The target is a CdiI immunity protein domain-containing protein from Enterobacterales.

Target sequence: MDKNIEKPCELDNLVIIYFGQDCDIFDENCDFDNLLNEYLNTSSAFSLRMLLANLSELNGQSDRYEVLLGRYNGEFAPERWGLTAQEWLDIVNQRLIDYMHEKGYSTELSHF

Starting antibody Fv, with VH and VL each numbered sequentially: VH: QVQLQQSGPRLVRPSQTLSLTCAISGDSVSNKRASWSWIRQSPSRGLEWLGRTYLGKKRTDDYAVSVKSRITVNPDTSRNQFTLQLNSVTPEDTALYYCARILYTTGEGIGPFDYWGQGTLVTVSS VL: QSALTQPASVSGSPGQSITISCTGTSSDIGKYDFISWYQQHPDKAPKVLLYEVSKRPSGVSSRFSGSKSGNTASLTISGLQAEDQADYHCSSLAGGYTWVFGGGTKLTVL

The predicted pose of the binder on its target:
Amino acid sequence: MDKNIEKPCELDNLVIIYFGQDCDIFDENCDFDNLLNEYLNTSSAFSLRMLLANLSELNGQSDRYEVLLGRYNGEFAPERWGLTAQEWLDIVNQRLIDYMHEKGYSTELSHF
Amino acid sequence: QVQLQQSGPRLVRPSQTLSLTCAISGDSVSNKRASWSWIRQSPSRGLEWLGRTYLGKKRTDDYAVSVKSRITVNPDTSRNQFTLQLNSVTPEDTALYYCARILYTTGEGIGPFDYWGQGTLVTVSS
Amino acid sequence: QSALTQPASVSGSPGQSITISCTGTSSDIGKYDFISWYQQHPDKAPKVLLYEVSKRPSGVSSRFSGSKSGNTASLTISGLQAEDQADYHCSSLAGGYTWVFGGGTKLTVL
């Protein structure tokens, strides 16, 4: 049984800081792919495993998109990138897994 | 090494504008990874964040609700500094004023106020 | 009055551990982990001790540790030393991308 993460601290960093009001810190045009690549390329393997754990907890909930939007109400608007919450989350989930595999980082959470 | 050097008057009369300057060395006011804040300290309220400026693709400013109607934080790239203007001051604005930097550290998120100016004690009194 | 509540003062003897609390709300301390602690000696500007609840910048002693539970963050100083006598401030990012601070805690080393 995986240990539940009480707070989604790394997901908060991705959503509020990278995809937030100050996103142009990380990319001048706040381009979705550039923001996500900046996060992935500058995060430690530990931080990426934390995000994977945060996303695993969220994805285990049947109302995960409503939970995502509800937590970040008023501060996260995926429509700025032409995406639904579902599309945003699905892209992020897939890109994270692919990136970690490419870098040889462990995606195993049972011992995290 | 980053240093923030403050200057400005130490006595201001009620209803006037308080103006302070923070000169930056070892960094740039236009650093895309930093924002520049003013914070004040008084015995009754402790530290109080007042506002910030960030020079991204476009300038972004944010201000505390308590002073939002009276405050402006202005960057000056030619002098590598930023200023505080606080209009219509009252004795309640008497405080030790600091400028400070927040560095945005990729992969770690928003950092703390990592560099502070030396402080300027401003008295508002007639 | 400060947005975050800290005790006005705490005291301890050399070698002891002390803990300083910082209590906010579900809109600041209780929502995110963008929480920092600052040490301020007399007539000096504040200096960062911790950020993101418990992370130490390079050069900060491991005697300083941080935690949070619910709406309360805590700074613990172990192995108390005379030079730890100072004021300590907590801060948190709050909704609307604003920062709030505690009222400060004066630590006396007896």
């Amino acid at each position: 049984m995986d240990k539940n993460i009480e707070k989604p601290c790394e997901l908060d960093n991705l959503v509020i800081i990278y995809f937030g009001q100050d996103c142009d810190i990380f990319d001048e045009n706040c381009d979705f792919d550039n923001l996500l690549n900046e996060y992935l390329n500058t995060s430690s393997a530990f931080s990426l495993r934390m995000l994977l754990a945060n996303l695993s907890e969220l994805n285990g909930q049947s109302d995960r998109y409503e939970v995502l939007l509800g937590r970040y109400n008023g501060e996260f608007a995926p429509e700025r990138w032409g995406l639904t919450a579902q599309e945003w989350l699905d892209i992020v989930n897939q890109r994270l897994i692919d990136y970690m595999h490419e870098k040889g980082y462990s995606t195993e959470l049972s011992h995290f | 090494q980053v240093q923030l050097q403050q200057s400005g008057p130490r006595l201001v009369r009620p209803s006037q504008t308080l103006s302070l300057t923070c000169a930056i060395s070892g960094d740039s006011v236009s650093n895309k990874r930093a924002s520049w804040s003013w914070i004040r300290q008084s015995p009754s309220r402790g530290l109080e964040w007042l506002g910030r400026t960030y020079l991204g693709k476009k300038r972004t400013d944010d201000y505390a609700v308590s002073v939002k109607s009276r405050i402006t934080v202005n960057p000056d790239t030619s002098r590598n500094q930023f200023t505080l203007q606080l209009n219509s001051v009252t004795p309640e604005d008497t405080a030790l004023y600091y400028c400070a930097r927040i560095l945005y550290t990729t992969g770690e998120g928003i950092g703390p106020f990592d560099y502070w100016g030396q402080g300027t004690l401003v008295t508002v009194s007639s | 009055q400060s947005a975050l509540t800290q005790p006005a003062s705490v005291s301890g003897s050399p070698g002891q551990s002390i803990t300083i609390s910082c209590t906010g709300t579900s809109s600041d301390i209780g929502k995110y982990d963008f929480i920092s602690w600052y040490q301020q000696h007399p007539d000096k500007a504040p200096k960062v001790l911790l950020y993101e609840v418990s992370k130490r910048p390079s050069g900060v002693s491991s005697r300083f540790s941080g935690s949070k539970s619910g709406n309360t963050a805590s700074l613990t100083i172990s192995g108390l030393q005379a030079e730890d006598q100072a004021d300590y401030h907590c801060s948190s990012l709050a909704g609307g991308y604003t920062w709030v601070f505690g009222g400060g805690t004066k630590l006396t080393v007896l």

Every structure and binding outcome here comes from prediction, and none has been measured.

## Mutant 1: VH 33, 54 and 56

Problem: VH Y54 rests against target D24 and I25, while VH R33 grazes target I25, F26 and E38, and VH G56 grazes target D24. Which way does predicted binding move with VH R33Y, Y54H and G56A?

Solution: It stays about flat, and the parent sequence is kept. Both new rings lie against target I25, while VH A56 makes little contact. VH K57 trades hydrogen bonds to target D24 and N29 for a salt bridge to target E28, so gains and losses may cancel.

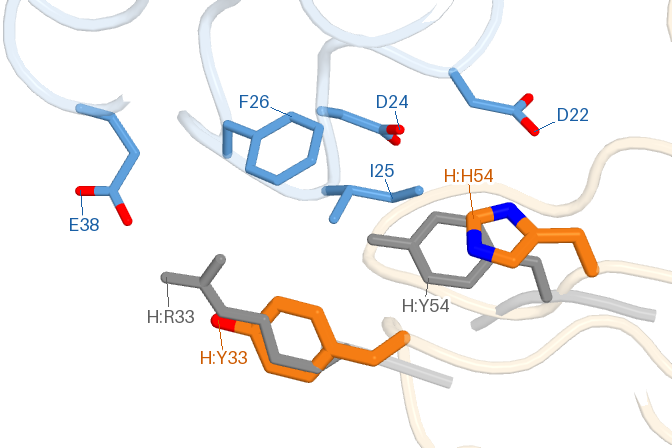
VH Y54H and R33Y near target D22, D24, I25, F26 and E38, with old side chains gray, new ones orange and target residues blue. Only one of the repeated predictions is pictured each time, with dashes for its possible hydrogen bonds; the description keeps to bonds found in a majority of the models.

## Mutant 2: VL 33 and 97

Problem: VL D33 brushes target C9, and VL Y97 hydrogen-bonds to the backbone of target I16 and leans on target Q21. Would VL D33R with Y97K improve on the parent sequence?

Solution: No, it is a large predicted setback, and both substitutions are dropped. No reliable complex emerges. Losing the tyrosine's contacts or reversing the charge at VL 33 could be responsible.

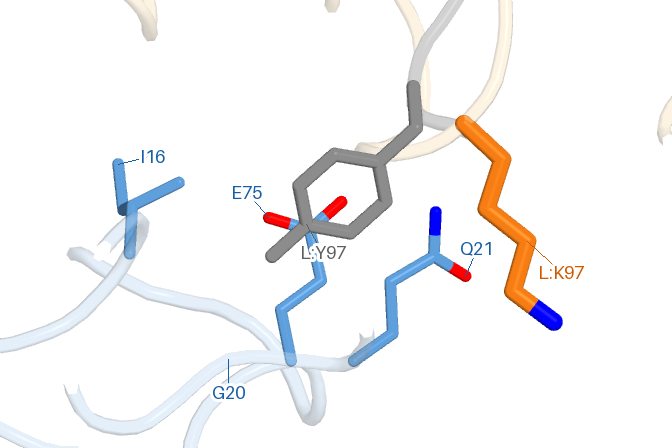
VL Y97K near target I16, G20, Q21 and E75.

## Mutant 3: VL 32 and 34

Problem: VL Y32 lies against target D12 and I16 and hydrogen-bonds to target E75, while VL F34 covers target I17. True or false: VL Y32L with F34V costs predicted binding?

Solution: True, much is lost, and the parent sequence stays. The antibody cannot be placed with confidence. Smaller aliphatic side chains probably cover this target helix less well than rings, though neither substitution is tested alone.

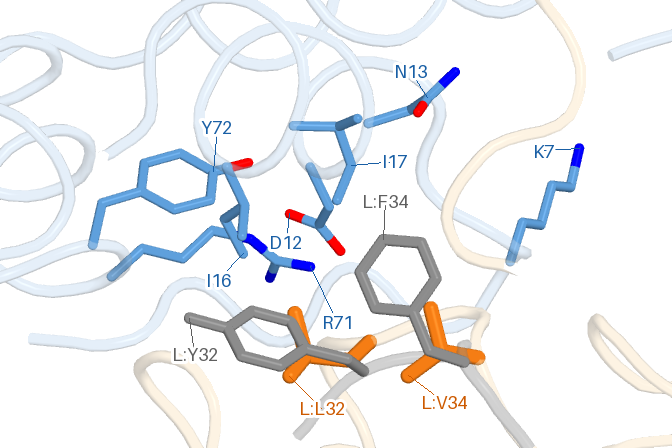
VL Y32L and F34V near target D12, N13, I16, I17, R71 and Y72.

## Mutant 4: VL 34

Problem: VL F34 sits against target I17. If we make VL F34Y, do we lose predicted affinity?

Solution: No, the model shows a gain, and this becomes the parent sequence. The tyrosine hydrogen-bonds to the side chain and backbone of target N13 and nestles against target N13, I16 and I17. The added hydroxyl likely supplies polar anchoring while the ring keeps its hydrophobic contact.

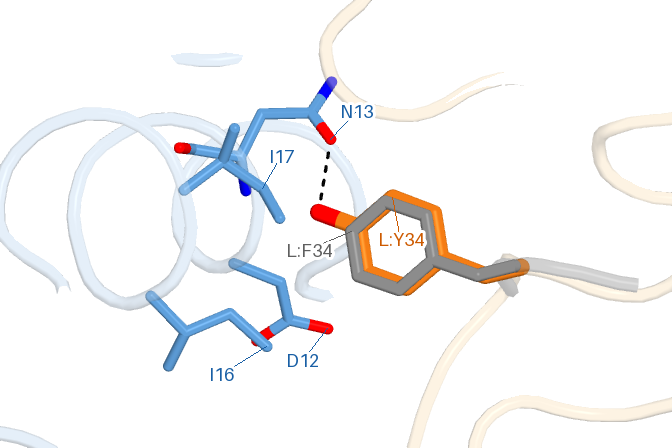
VL F34Y beside target D12, N13, I16 and I17.

## Mutant 5: VH 106 and 107

Problem: VH T106 contacts target T42, and the backbone of VH G107 hydrogen-bonds to target Y18. In the model, do VH T106N and G107Q tighten or loosen the complex?

Solution: They loosen it and are not kept. VH N106 takes over the bond to target Y18, hydrogen-bonds to target E38 and meets target F26 and T42, while VH Q107 only skims T42. Elsewhere, VL Y34 loses its bond to the target N13 backbone and VL Y97 leaves target D22. These losses, or strain from replacing glycine, may outweigh the local gains.

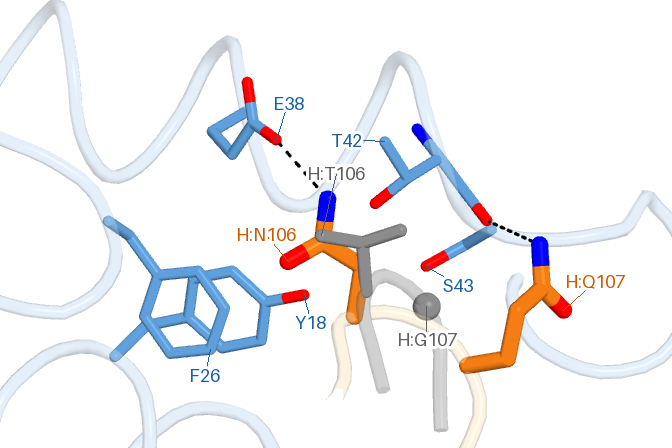
VH T106N and G107Q near target Y18, F26, E38, T42 and S43.

## Mutant 6: VH 32

Problem: VH K32 makes only glancing contact with target I25. In which direction does predicted binding move with VH K32R?

Solution: Sharply downward, so the parent sequence stands. No dependable binding mode is found. The charge is conserved, and the lysine's slight contact does not explain so large a drop.

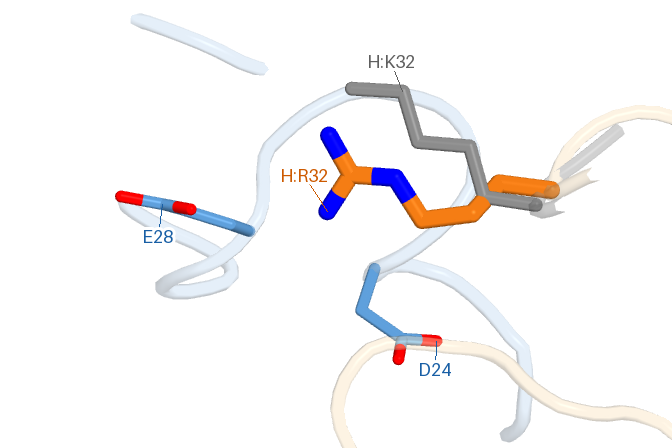
VH K32R, overlaid on the parent sequence's pose, near target D24 and E28.

## Mutant 7: VH 107 and VL 96

Problem: The backbones of VH G107 and VL G96 hydrogen-bond to target Y18 and E75, respectively. Would switching to VH G107L with VL G96V improve our hit?

Solution: No, predicted binding is far worse, and the glycines stay. The model settles on no trustworthy arrangement. Where a loop's backbone approaches the target this closely, a branched side chain may crowd the interface or distort the loop.

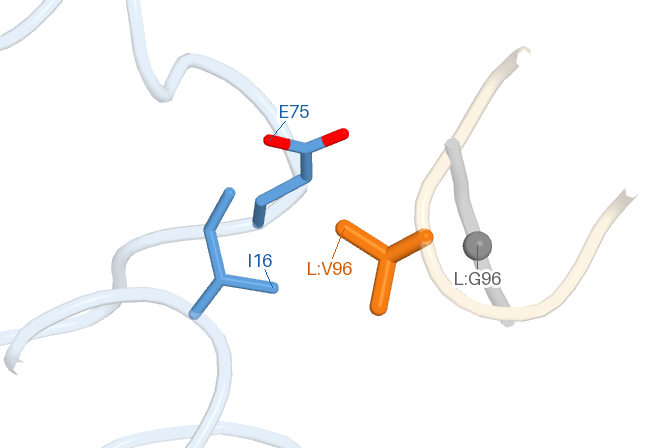
VL G96V beside target I16 and E75.

## Mutant 8: VH 109

Problem: VH G109 lies just within reach of target N13 and I17. True or false: VH G109Q sacrifices some predicted binding?

Solution: True, a great deal, and the substitution is discarded. The complex can no longer be modelled reliably. Since the glycine makes so little contact, its value probably lies in its small size or the backbone shapes it allows CDR-H3.

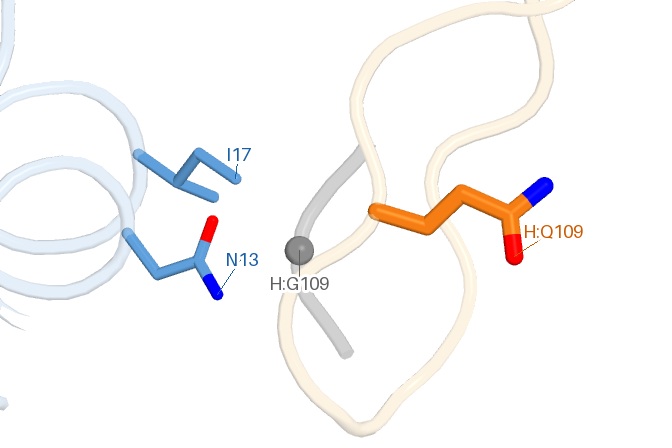
VH G109Q beside target N13 and I17.

## Mutant 9: VH 110, VL 31 and VL 97

Problem: VH I110 rests on target I17, and VL K31 contacts and hydrogen-bonds to target R71. VL Y97 bonds to the target I16 backbone and lies along target Q21 and D22. If we make VH I110P with VL K31L and Y97G, do we lose affinity?

Solution: Yes, predicted affinity falls steeply, and the parent sequence is unchanged. There is no credible placement to inspect. Proline could reshape CDR-H3 and glycine removes a contacting ring, but the blame cannot be divided among the three substitutions.

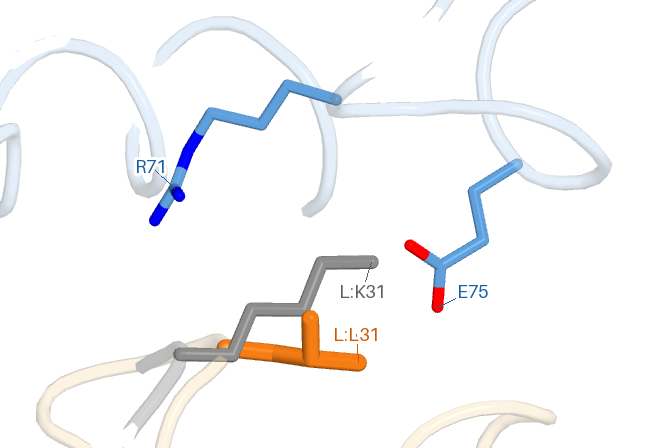
VL K31L, overlaid on the parent sequence's pose, near target R71 and E75.

## Mutant 10: VH 54 and VL 97

Problem: VH Y54 spans target D22, D24 and I25 and hydrogen-bonds to the I25 backbone, while VL Y97 engages target I16, Q21 and D22. Do VH Y54I and VL Y97R tighten or loosen the modelled complex?

Solution: They loosen it greatly and are left behind. VL R97 touches and hydrogen-bonds to target Q21, but VH I54 finds no lasting partner. Hydrogen bonds from VH D62 to target Q21 and from VH Y104 to target D22 vanish, as does VL Y34's contact with target I16. A short, nonpolar isoleucine may suit this acidic patch poorly, though its effect is not isolated.

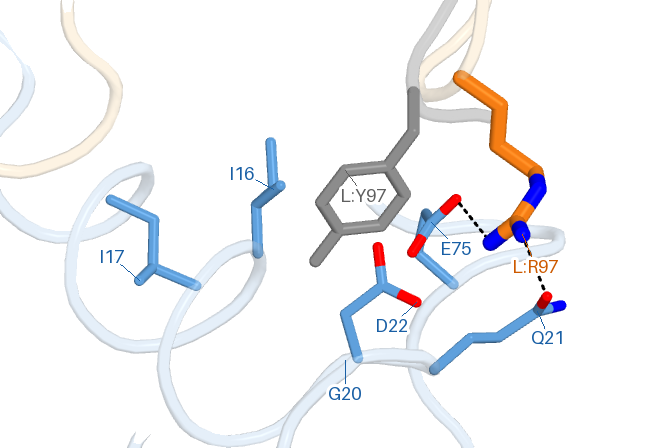
VL Y97R near target I16, I17, G20, Q21, D22 and E75.

## Mutant 11: VH 104, VH 107 and VL 97

Problem: VH Y104 hydrogen-bonds to target D22 and presses on target I25. VH G107 bonds through its backbone to target Y18, and VL Y97 meets target I16, Q21 and D22. True or false: VH Y104I and G107V with VL Y97D weaken predicted binding?

Solution: True, severely, and none is carried forward. The prediction yields no convincing complex. Possible causes include the lost rings, added bulk at VH 107 and a negative charge near target D22.

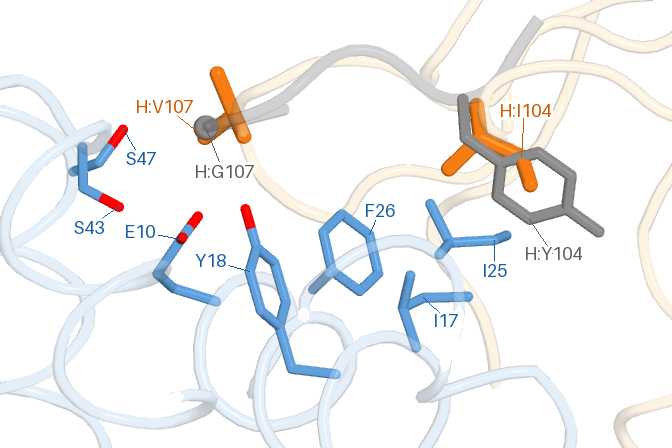
VH G107V and Y104I, overlaid on the parent sequence's pose, near target I17, Y18, I25 and F26.

## Mutant 12: VH 54 and VL 34

Problem: VH Y54 lies across target D22, D24 and I25, while VL Y34 hydrogen-bonds to target N13 and covers target I16 and I17. Which way does predicted binding go with VH Y54R and VL Y34F?

Solution: Upward, making this the parent sequence. VH R54 forms salt bridges with target D22 and D24 and still contacts target I25. VL F34 rests on target D12 and I17 without the bonds to N13. VH T60 also gains contact with target Q21, and VH Y104 with target I17. Because tyrosine beats phenylalanine at VL 34 in mutant 4, the gain probably comes from arginine complementing the acidic patch.

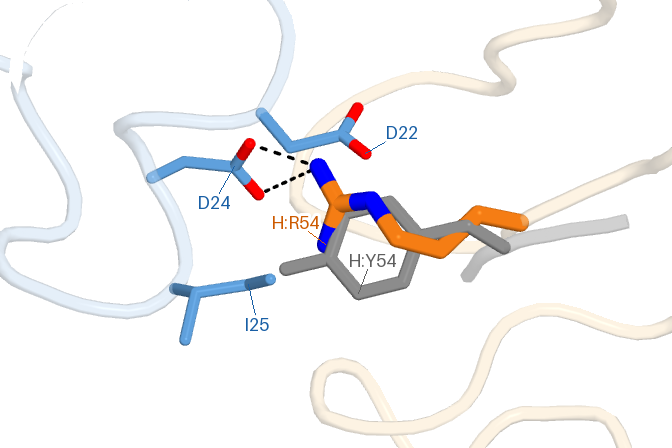
VH Y54R beside target D22, D24 and I25.

## Mutant 13: VL 31 and 33

Problem: VL K31 leans on and hydrogen-bonds to target R71, whereas VL D33 scarcely reaches target P8 and C9. Would VL K31Q with D33Y give a better hit than the parent sequence?

Solution: Yes, an improvement is predicted, and both are carried forward. VL Q31 only brushes target R71, but VL Y33 bonds to that residue's backbone and settles against target D12, I16 and Y72. VL Y32 gives up its contacts with target D12 and E75, while VL F34 picks up target N13 and I16. Replacing a little-used carboxylate with a ring plausibly adds useful packing, although the substitutions are not separated.

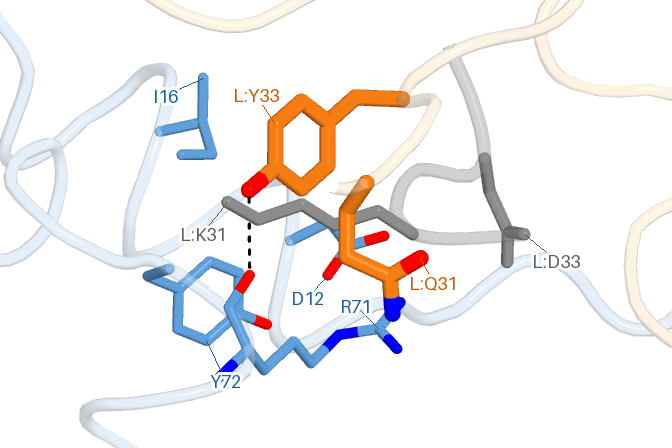
VL D33Y and K31Q, with the earlier binder overlaid on the new pose, near target D12, I16, R71 and Y72.

## Mutant 14: VL 31, 34 and 93

Problem: VL Q31 grazes target R71, VL L93 grazes target I16, and VL F34 lies against target D12, N13, I16 and I17. If we make VL Q31K, F34Y and L93Y, do we lose affinity?

Solution: No, predicted affinity rises, and this becomes the parent sequence. VL K31 and Y34 recover their hydrogen bonds to target R71 and N13, respectively. VL Y93 contacts target I16 and E75 and hydrogen-bonds to E75. The pose shifts, with VH Y104 moving its hydrogen bond from target D22 to Y18. The added VL bonds likely help, but no single substitution can take the credit.

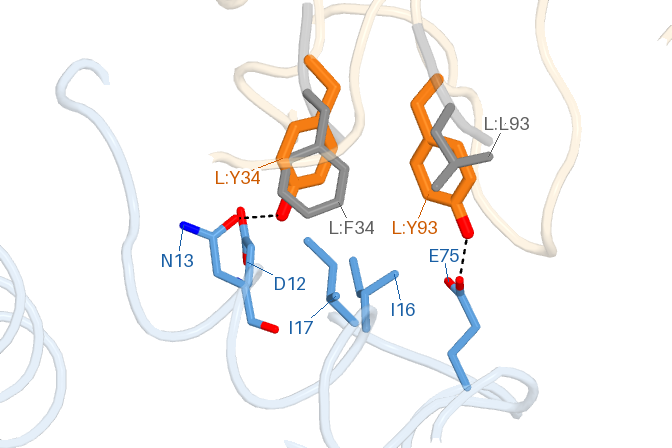
VL F34Y and L93Y near target D12, N13, I16, I17 and E75.

## Mutant 15: VL 97

Problem: VL Y97 now hydrogen-bonds to the backbones of target I16 and Q21 and rests against Q21. Does VL Y97R tighten or loosen the computed complex?

Solution: Neither, to any clear degree, so the parent sequence is retained. Arginine keeps the bond to target I16 and the packing against target Q21, and adds a salt bridge to target D22. That may offset the lost bond to the Q21 backbone. This tolerance points to VH Y54I as the likelier trouble in mutant 10, although the background differs.

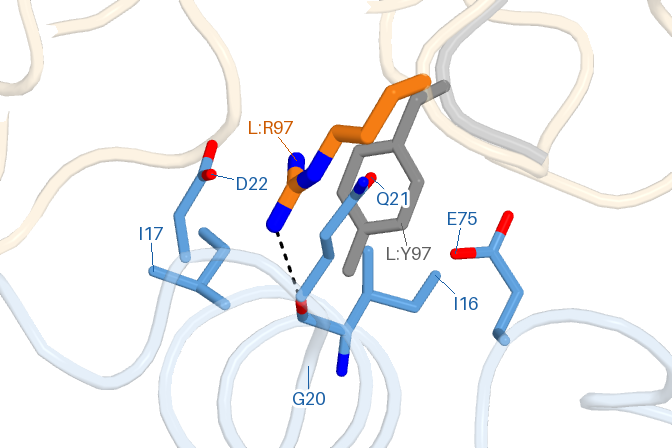
VL Y97R among target I16, I17, G20, Q21, D22 and E75.

## The resulting design

Mutant 14 is the best overall and is predicted to bind far better than the start. It differs from the start by VH Y54R and VL D33Y, F34Y and L93Y.

Its sequence: VH: QVQLQQSGPRLVRPSQTLSLTCAISGDSVSNKRASWSWIRQSPSRGLEWLGRTRLGKKRTDDYAVSVKSRITVNPDTSRNQFTLQLNSVTPEDTALYYCARILYTTGEGIGPFDYWGQGTLVTVSS VL: QSALTQPASVSGSPGQSITISCTGTSSDIGKYYYISWYQQHPDKAPKVLLYEVSKRPSGVSSRFSGSKSGNTASLTISGLQAEDQADYHCSSYAGGYTWVFGGGTKLTVL

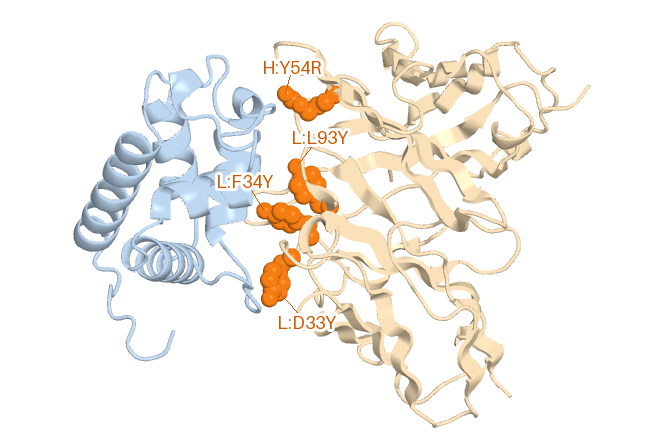
The whole final complex, with the target pale blue, the binder pale orange and side chains that differ from the start as orange spheres.

## What the target wants

At the acidic patch of target D22 and D24, the predictions favor positive charge, supplied by VH R52 and R54. Nearby, VH K57 hydrogen-bonds to target D24 and N29, and VH D62 to target Q21. Hydrophobic surface matters too, with VH Y104 covering target I17, I25 and F26, and VH I110 joining it on I17.

On VL, the predictions favor tyrosines, which can both pack and hydrogen-bond. In the final pose, VL Y32 covers target D12, I16 and Y72, and VL Y33 has moved to the target loop from I5 to P8. VL Y34 bonds to target N13, and VL Y93 to target E75. VL K31 holds target R71, while VL 97 accepts tyrosine or arginine, either of which reaches the target I16 backbone.

The clearest substitutions to avoid are VH G109Q and VH K32R, each very costly to predicted binding on its own. With less certainty, since they appear only in combinations, the predictions also disfavor replacing VH G107 or VL G96, and putting aliphatic side chains at VH 54, VH 104, VL 32 or VL 34.